# A helical minibinder against a bacterial DUF6869 protein

The target, a bacterial DUF6869 domain-containing protein: MSERSTEIEAWAMAYIELYESGAPVNEKHALWWAAEQFMLPEDEAAAEKSWETILAIVARNPSGTVLSVLAAGPLEDLIHYFGPLFVSRIEQQARSDQTFRDLLGGVWESGQPDIWKRVAASRGPIW

The starting binder, 70 residues long: QTKEEIEEEIEKEVEEILEKELEKRRKLIAKFMRSQGSGEETERKIENALEAVLAYLRNALRRLFRRLRQ

Computed backbone of the complex, before any changes:
Amino acid sequence: MSERSTEIEAWAMAYIELYESGAPVNEKHALWWAAEQFMLPEDEAAAEKSWETILAIVARNPSGTVLSVLAAGPLEDLIHYFGPLFVSRIEQQARSDQTFRDLLGGVWESGQPDIWKRVAASRGPIW
Amino acid sequence: QTKEEIEEEIEKEVEEILEKELEKRRKLIAKFMRSQGSGEETERKIENALEAVLAYLRNALRRLFRRLRQ
């Protein structure tokens, strides 16, 4: 198991626990770093790690609460700031992964119009 | 312009955006959750999800606005 794969899985587990623990979700939470690490990826390398972690979270079949935040925050941000990098992968993932297809329903329209049009065409039912 | 004044401006801008976002985000979350269940537990899950989304957006917007002022 790679060091990167271990890092991604630890981040995914922390993100899920942060939102499913029942504790207040804010900067005082010990796991707040998992939400913060998704905010404003500085470059393509950070965006790639964010993408991998989103997929790891989805693969763990998290609650609707986690999916709601994942859609409205991290995934919407990738589409907004890095749409051209990820749009083809979003299309491919949506074809094979029902949970991911459902997740796209919670993403608000953002980013470049041509990229958003492709994302919207990949969605399941709009939430 | 003092640090306190800058932070007050950021908080005001963030809360104004969240107020505009609130109802559309609530509608999306509620539609999703009600498609999967009904009753008092579902309504509680909607509230919890909305609070989680707002907490993320609030902190992401704070981070963005602080960065823009550098």

The binder laid two helices across a site built from helices and loops. On helix 1, Lys24, Leu28, Lys31 and Phe32 covered the target's Trp108 and Trp127, and Arg25 formed a salt bridge with target Glu76. On helix 2, Val53 and Tyr56 met a stretch of small target residues between Ser68 and Pro74, while later turns ran past target Met39 and Leu40.

All structures and effects on binding described here were computed rather than measured, and may be mistaken. Each variant was made from, and compared with, the best design up to that point, called the baseline.

## The middle of helix 2

Ala60Val scored about level with the starting design. The binder's alanine had rested on target Met39, and the larger valine reached Leu40 as well. Elsewhere, however, binder Leu64 lost touch with that same leucine, binder Leu28 with target Trp127, and binder Ala49 with target Thr65. The extra bulk seemed to redistribute the packing without a net gain, and the baseline kept its alanine.

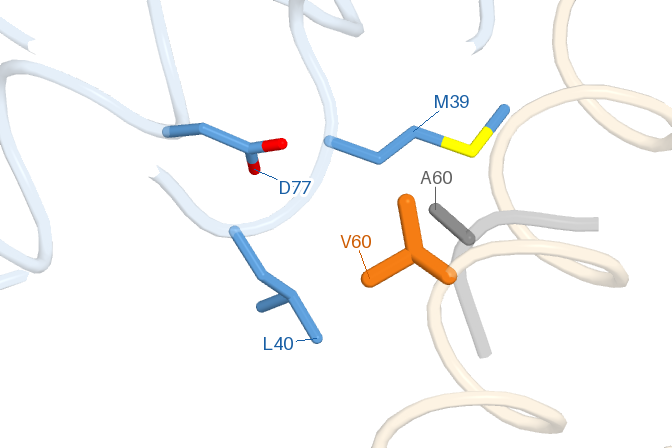
Ala60Val beside target Met39, Leu40 and Asp77, with the old side chain in gray, the new one in orange and target residues in blue. The close-ups each come from a single predicted structure, whose polar contacts are dashed; some don't hold up in repeat predictions, and the text doesn't count them.

Tyr56Lys scored far below the baseline. The tyrosine had lain against target Ala35, Phe38, Met39, Val69, Gly73 and Pro74, and formed a hydrogen bond with Asp77. A broad ring with a polar tip suits such a mostly nonpolar hollow. Lysine might in principle pair with the aspartate, but its thin, charged chain was probably a poor substitute for the ring. The variant could not be placed reliably on the target and was dropped.

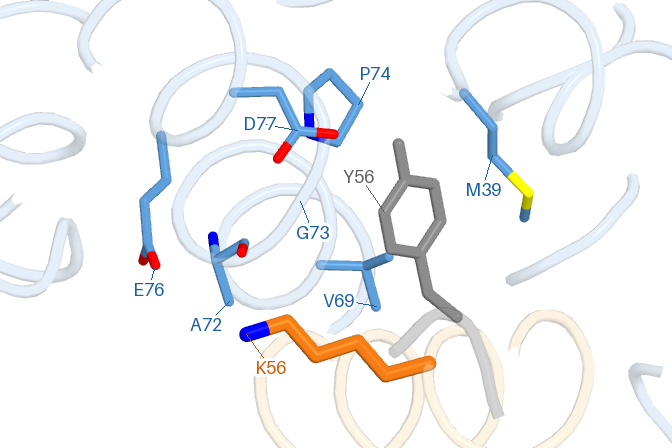
Tyr56Lys laid onto the earlier design's pose, with target residues including Met39, Val69, Pro74 and Asp77.

## Helix 1 opposite the target's Glu76

Arg25Pro was predicted to impair binding severely. It removed the binder's salt bridge to target Glu76, and no dependable model of the complex emerged. Proline also lacks the backbone hydrogen that a helix needs, so lost charge and a disturbed helix were both plausible causes. The baseline stood.

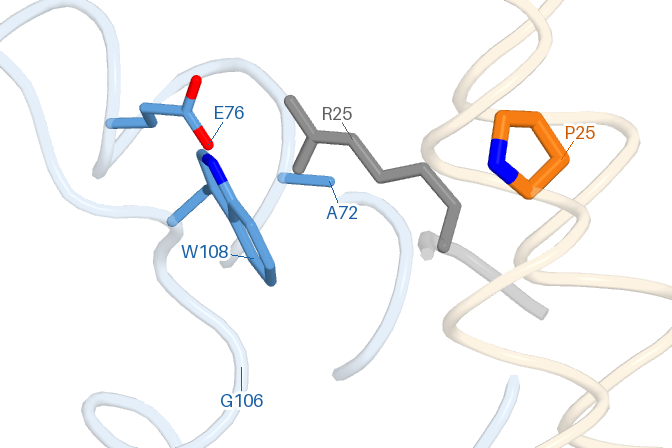
Arg25Pro overlaid on the earlier pose, near target Ala72, Glu76, Gly106 and Trp108.

Arg25Trp + Arg67Tyr scored far below the baseline and was set aside. Binder Arg25 had paired with target Glu76, and binder Arg67, near the end of helix 2, had leaned on target Leu40. With both flexible, positive side chains replaced by bulky rings, the binder's position became uncertain. The missing salt bridge was a likely contributor, though the effects of the mutations could not be separated.

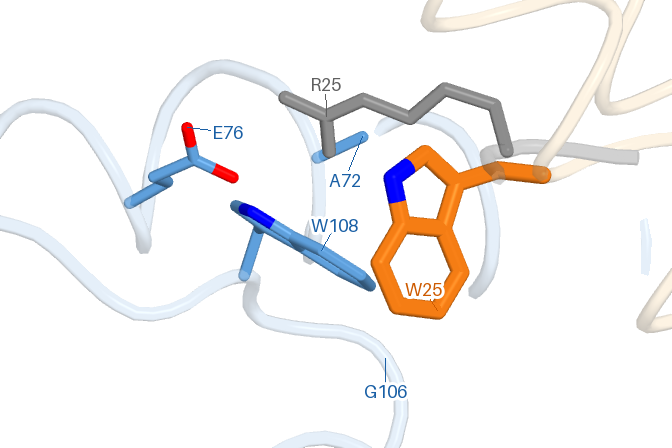
Arg25Trp superimposed on the earlier pose, with target Ala72, Glu76, Gly106 and Trp108.

## The margins of the interface

Arg34Tyr + Ala55Gln scored above the starting design and became the baseline. Binder position 34 made no lasting contact with the target as either arginine or tyrosine. On helix 2, Ala55 had only grazed target Val25 and Trp32, and glutamine extended that light touch to Asn26 and Glu27. A longer amide side chain is a reasonable match for those polar loop residues, but such faint contacts did not clearly explain the gain, and either mutation could have produced it.

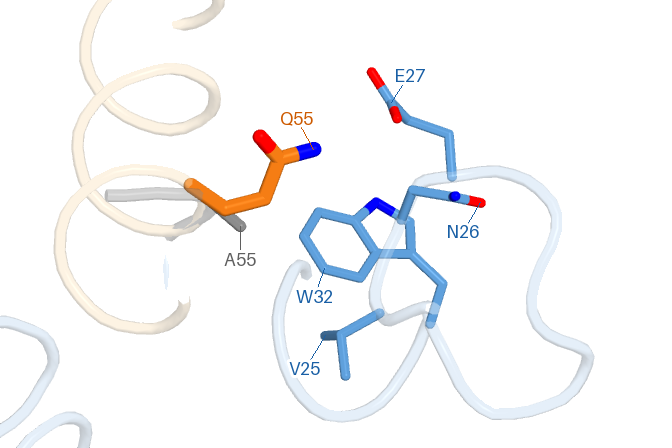
Ala55Gln beside target Val25, Asn26, Glu27 and Trp32.

Lys24Arg + Arg67Lys was predicted to impair binding greatly and was not kept. Binder Lys24 had lain against target Trp108, and binder Arg67 against target Leu40. Both mutations preserved charge, yet the variant had no well-defined place on the target. Arginine's flat tip and lysine's compact one pack differently, but the earlier contacts offered little explanation for so large an effect.

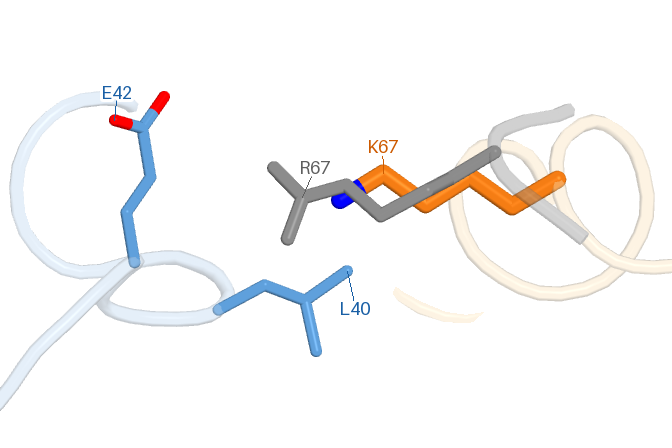
Arg67Lys with target Leu40 and Glu42.

## The salt bridges of both helices

With Arg25Leu + Arg63Pro, the design scored far below the baseline, which stayed as it was. In that baseline, binder Arg25 touched target Trp108 as well as pairing with Glu76, while binder Arg63 paired with target Glu36 and lay across Met39 and Leu40. Neither replacement could form a salt bridge, and proline probably distorted helix 2. Any of these changes might account for the lack of a convincing bound arrangement.

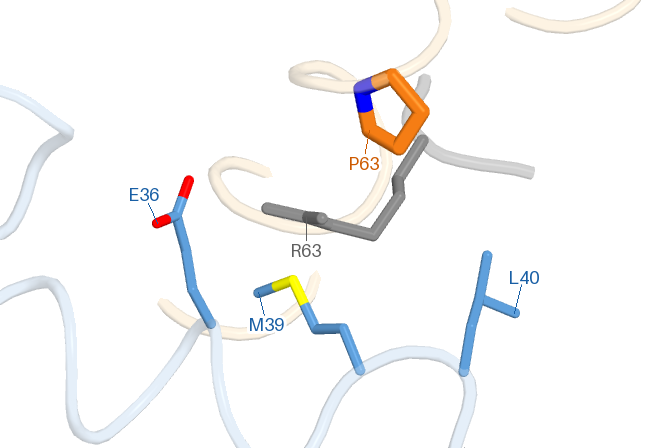
Arg63Pro laid onto the earlier pose, next to target Glu36, Met39 and Leu40.

Arg25Tyr + Lys45Glu also scored far below the baseline and was discarded. Tyrosine could conceivably have replaced the arginine's contact with target Trp108, but not its charge pairing with Glu76. Binder Lys45 had merely brushed target Thr65, although reversing its charge may have been unfavorable near a site rich in acidic residues. The modelled complex was too uncertain to show new contacts.

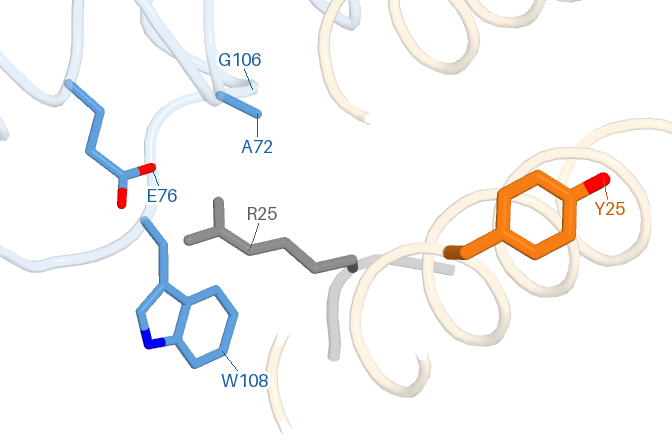
Arg25Tyr overlaid on the earlier pose, among target Ala72, Glu76, Gly106 and Trp108.

## The target's central helix and neighboring tryptophans

Val53Thr + Arg67Tyr was predicted to impair binding sharply. Binder Val53 had sat against target Ser68, Val69 and Ala72. Threonine has almost the same shape but trades a methyl for a hydroxyl, which is costly to bury without a partner. That cost may have mattered, as may the replacement of binder Arg67 over target Leu40. The variant found no reliable seat and was not carried forward.

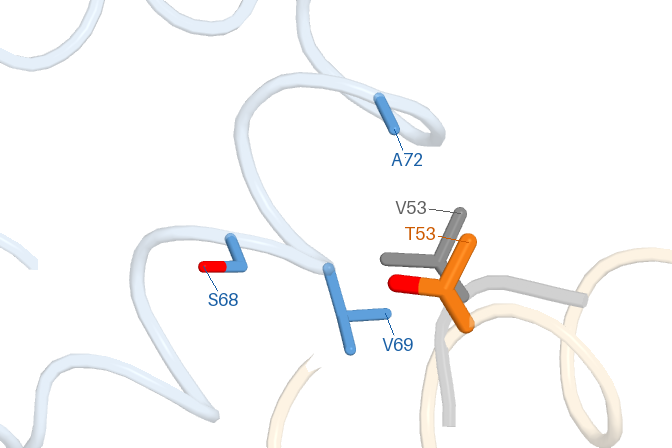
Val53Thr superimposed on the earlier pose, with target Ser68, Val69 and Ala72.

Leu28Phe scored below the baseline. The leucine on binder helix 1 touched only target Trp108 in this background, whereas phenylalanine reached Trp127 too. An aromatic ring is ordinarily a good partner for tryptophans, so the contacts did not explain the decline. The baseline retained leucine.

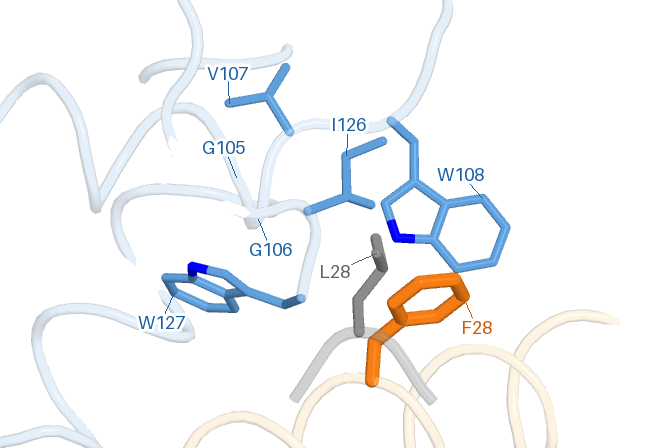
Leu28Phe among target Gly105, Gly106, Val107, Trp108, Ile126 and Trp127.

Arg25His, made alone, scored far below the baseline and was rejected. Histidine is shorter than arginine and mostly uncharged at neutral pH, so it was unlikely both to lie along target Trp108 and to pair with Glu76. No trustworthy complex was obtained. Since histidine fits a helix much more readily than proline, the result suggested that the arginine side chain itself mattered.

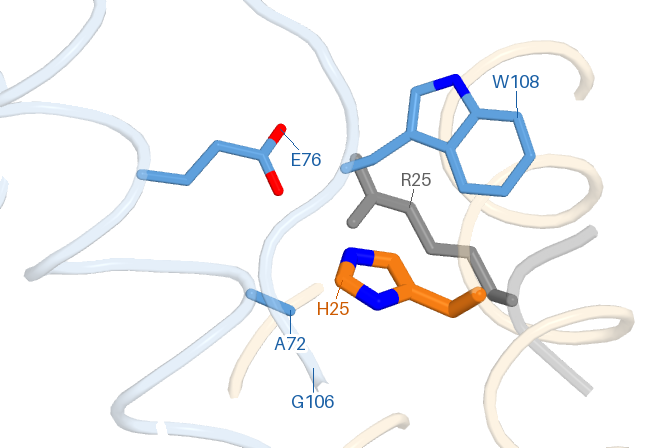
Arg25His laid onto the earlier pose, beside target Ala72, Glu76, Gly106 and Trp108.

## Around the target's Trp127 and Met39

Lys31Asn + Arg63Lys was predicted to improve binding, and both mutations entered the baseline. On binder helix 1, Asn31 kept the lysine's contact with target Trp127 and added a hydrogen bond to that residue's backbone. On helix 2, Lys63 gave up the arginine's salt bridge to target Glu36, but still covered Met39 and Leu40 and now hydrogen-bonded to the Met39 backbone. Backbone groups move less than exposed side chains and may have offered steadier anchors, although neither mutation was tested alone.

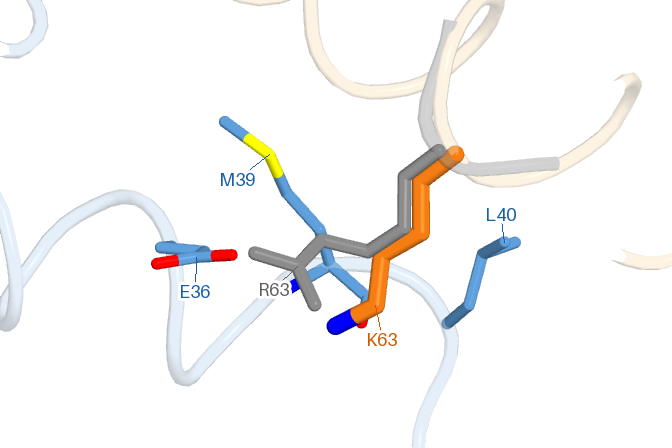
Arg63Lys with target Glu36, Met39 and Leu40.

Asn31Leu + Tyr56Val scored far below this new baseline and was dropped. Leucine's side chain could not reproduce the hydrogen bond from binder Asn31 to target Trp127. Valine was too short to span the surface that binder Tyr56 covered, from target Phe38 and Met39 across to Pro74. Both losses could have contributed, and the binding mode was left unresolved.

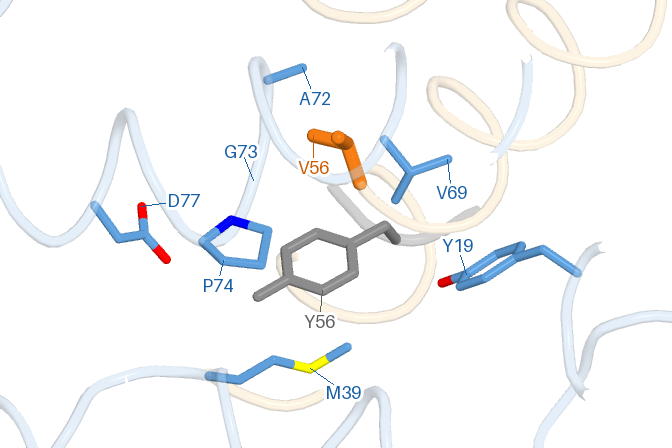
Tyr56Val overlaid on the earlier pose, with target residues including Tyr19, Met39, Val69 and Pro74.

For Lys24Ser + Tyr56Val, binding was likewise predicted to be greatly impaired, and the baseline held. Serine lacked the long chain that binder Lys24 had laid on target Trp108, and valine again removed the ring at binder position 56. The variant could not be positioned with confidence. Valine was never tested alone there, but together with Tyr56Lys these results pointed to a need for the ring's broad packing.

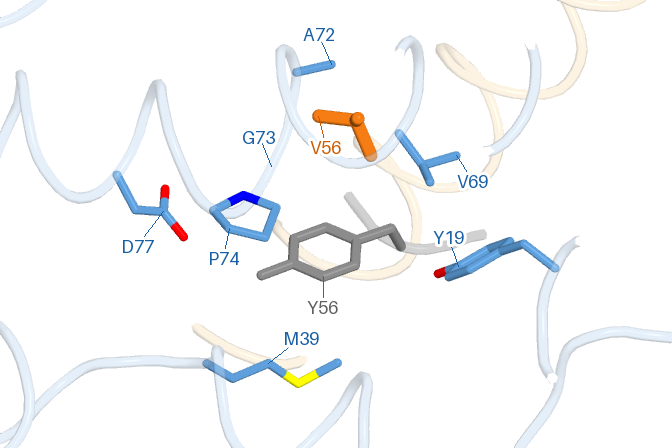
Tyr56Val near target residues including Met39, Val69, Gly73 and Pro74.

## Helix 1 along the target's Glu76 and Trp108

Arg25Asn + Arg67Ala scored far below the baseline and was not retained. Asparagine, short and neutral, could not sustain the salt bridge to target Glu76, and alanine removed most of the binder side chain that had met target Leu40. No credible placement resulted. Despite the second mutation, the outcome fitted the view that binder position 25 needed length and positive charge.

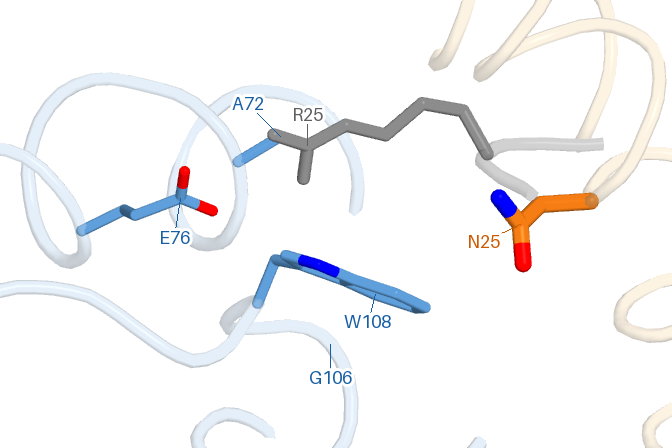
Arg25Asn superimposed on the earlier pose, near target Ala72, Glu76, Gly106 and Trp108.

Leu28Phe, now made in the background containing Asn31 and Lys63, scored above the baseline and was kept. Here the leucine had touched target Trp108 and Trp127, and the wider ring added Gly106 and Ile126. Binder Glu21 and Arg25 also came into contact with target Trp108, while binder Val53 parted from target Ala72. The same mutation had scored below an earlier baseline. Perhaps binder Asn31, a helical turn away, now held target Trp127 so that the ring fitted better, but a role for Lys63 or variation between predictions could not be excluded.

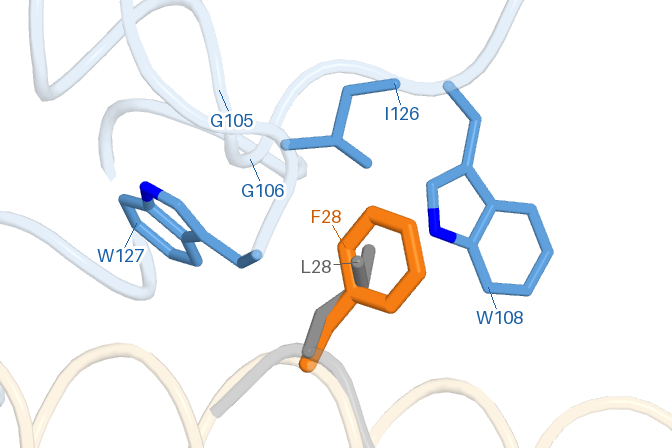
Leu28Phe with target Gly105, Gly106, Trp108, Ile126 and Trp127.

## The interface as a whole

The best design carried Leu28Phe + Lys31Asn + Arg34Tyr + Ala55Gln + Arg63Lys. It scored far above the starting binder, and its interface was predicted with confidence.

Its sequence: QTKEEIEEEIEKEVEEILEKELEKRRKFIANFMYSQGSGEETERKIENALEAVLQYLRNALRKLFRRLRQ

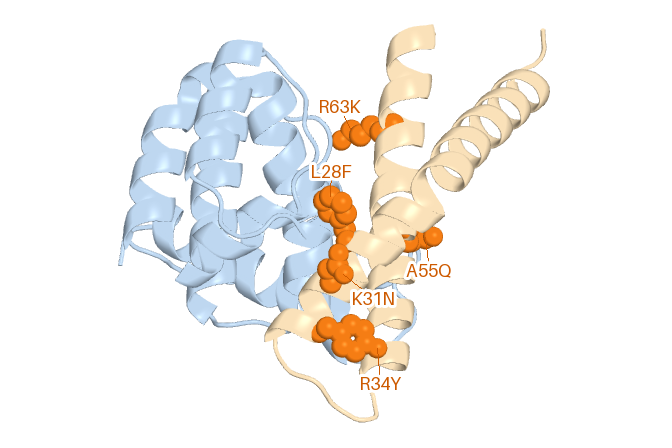
The final complex, with the target in pale blue, the binder in pale orange and the side chains that differ from the start as orange spheres.

On binder helix 1, the predictions favored arginine at position 25, long enough to pair with target Glu76 and lie against Trp108. They also favored broad coverage of the target's Trp108 and Trp127 by binder Lys24, Phe28 and Phe32, with Asn31 bonding to the target backbone. Phenylalanine at position 28 was preferred only when Asn31 and Lys63 were present.

On helix 2, the favored arrangement had tyrosine at position 56 spanning target Met39, Val69 and Pro74, with a small nonpolar valine beside it at position 53. The tyrosine's hydrogen bond to target Asp77 was absent from the final model, suggesting that its packing mattered more. Binder Lys63 bonded to the backbone of target Met39, and binder Arg67 rested on target Leu40 while pairing with Glu42. Alanine sufficed at binder position 60, and Tyr34 and Gln55 were supported only as a pair.

The predictions argued most directly against giving up the binder's Arg25 or Tyr56. With less certainty, because other changes were involved, they also discouraged proline within either helix, a polar group at position 53, and replacement of Lys24 or Arg67, even by a residue of the same charge.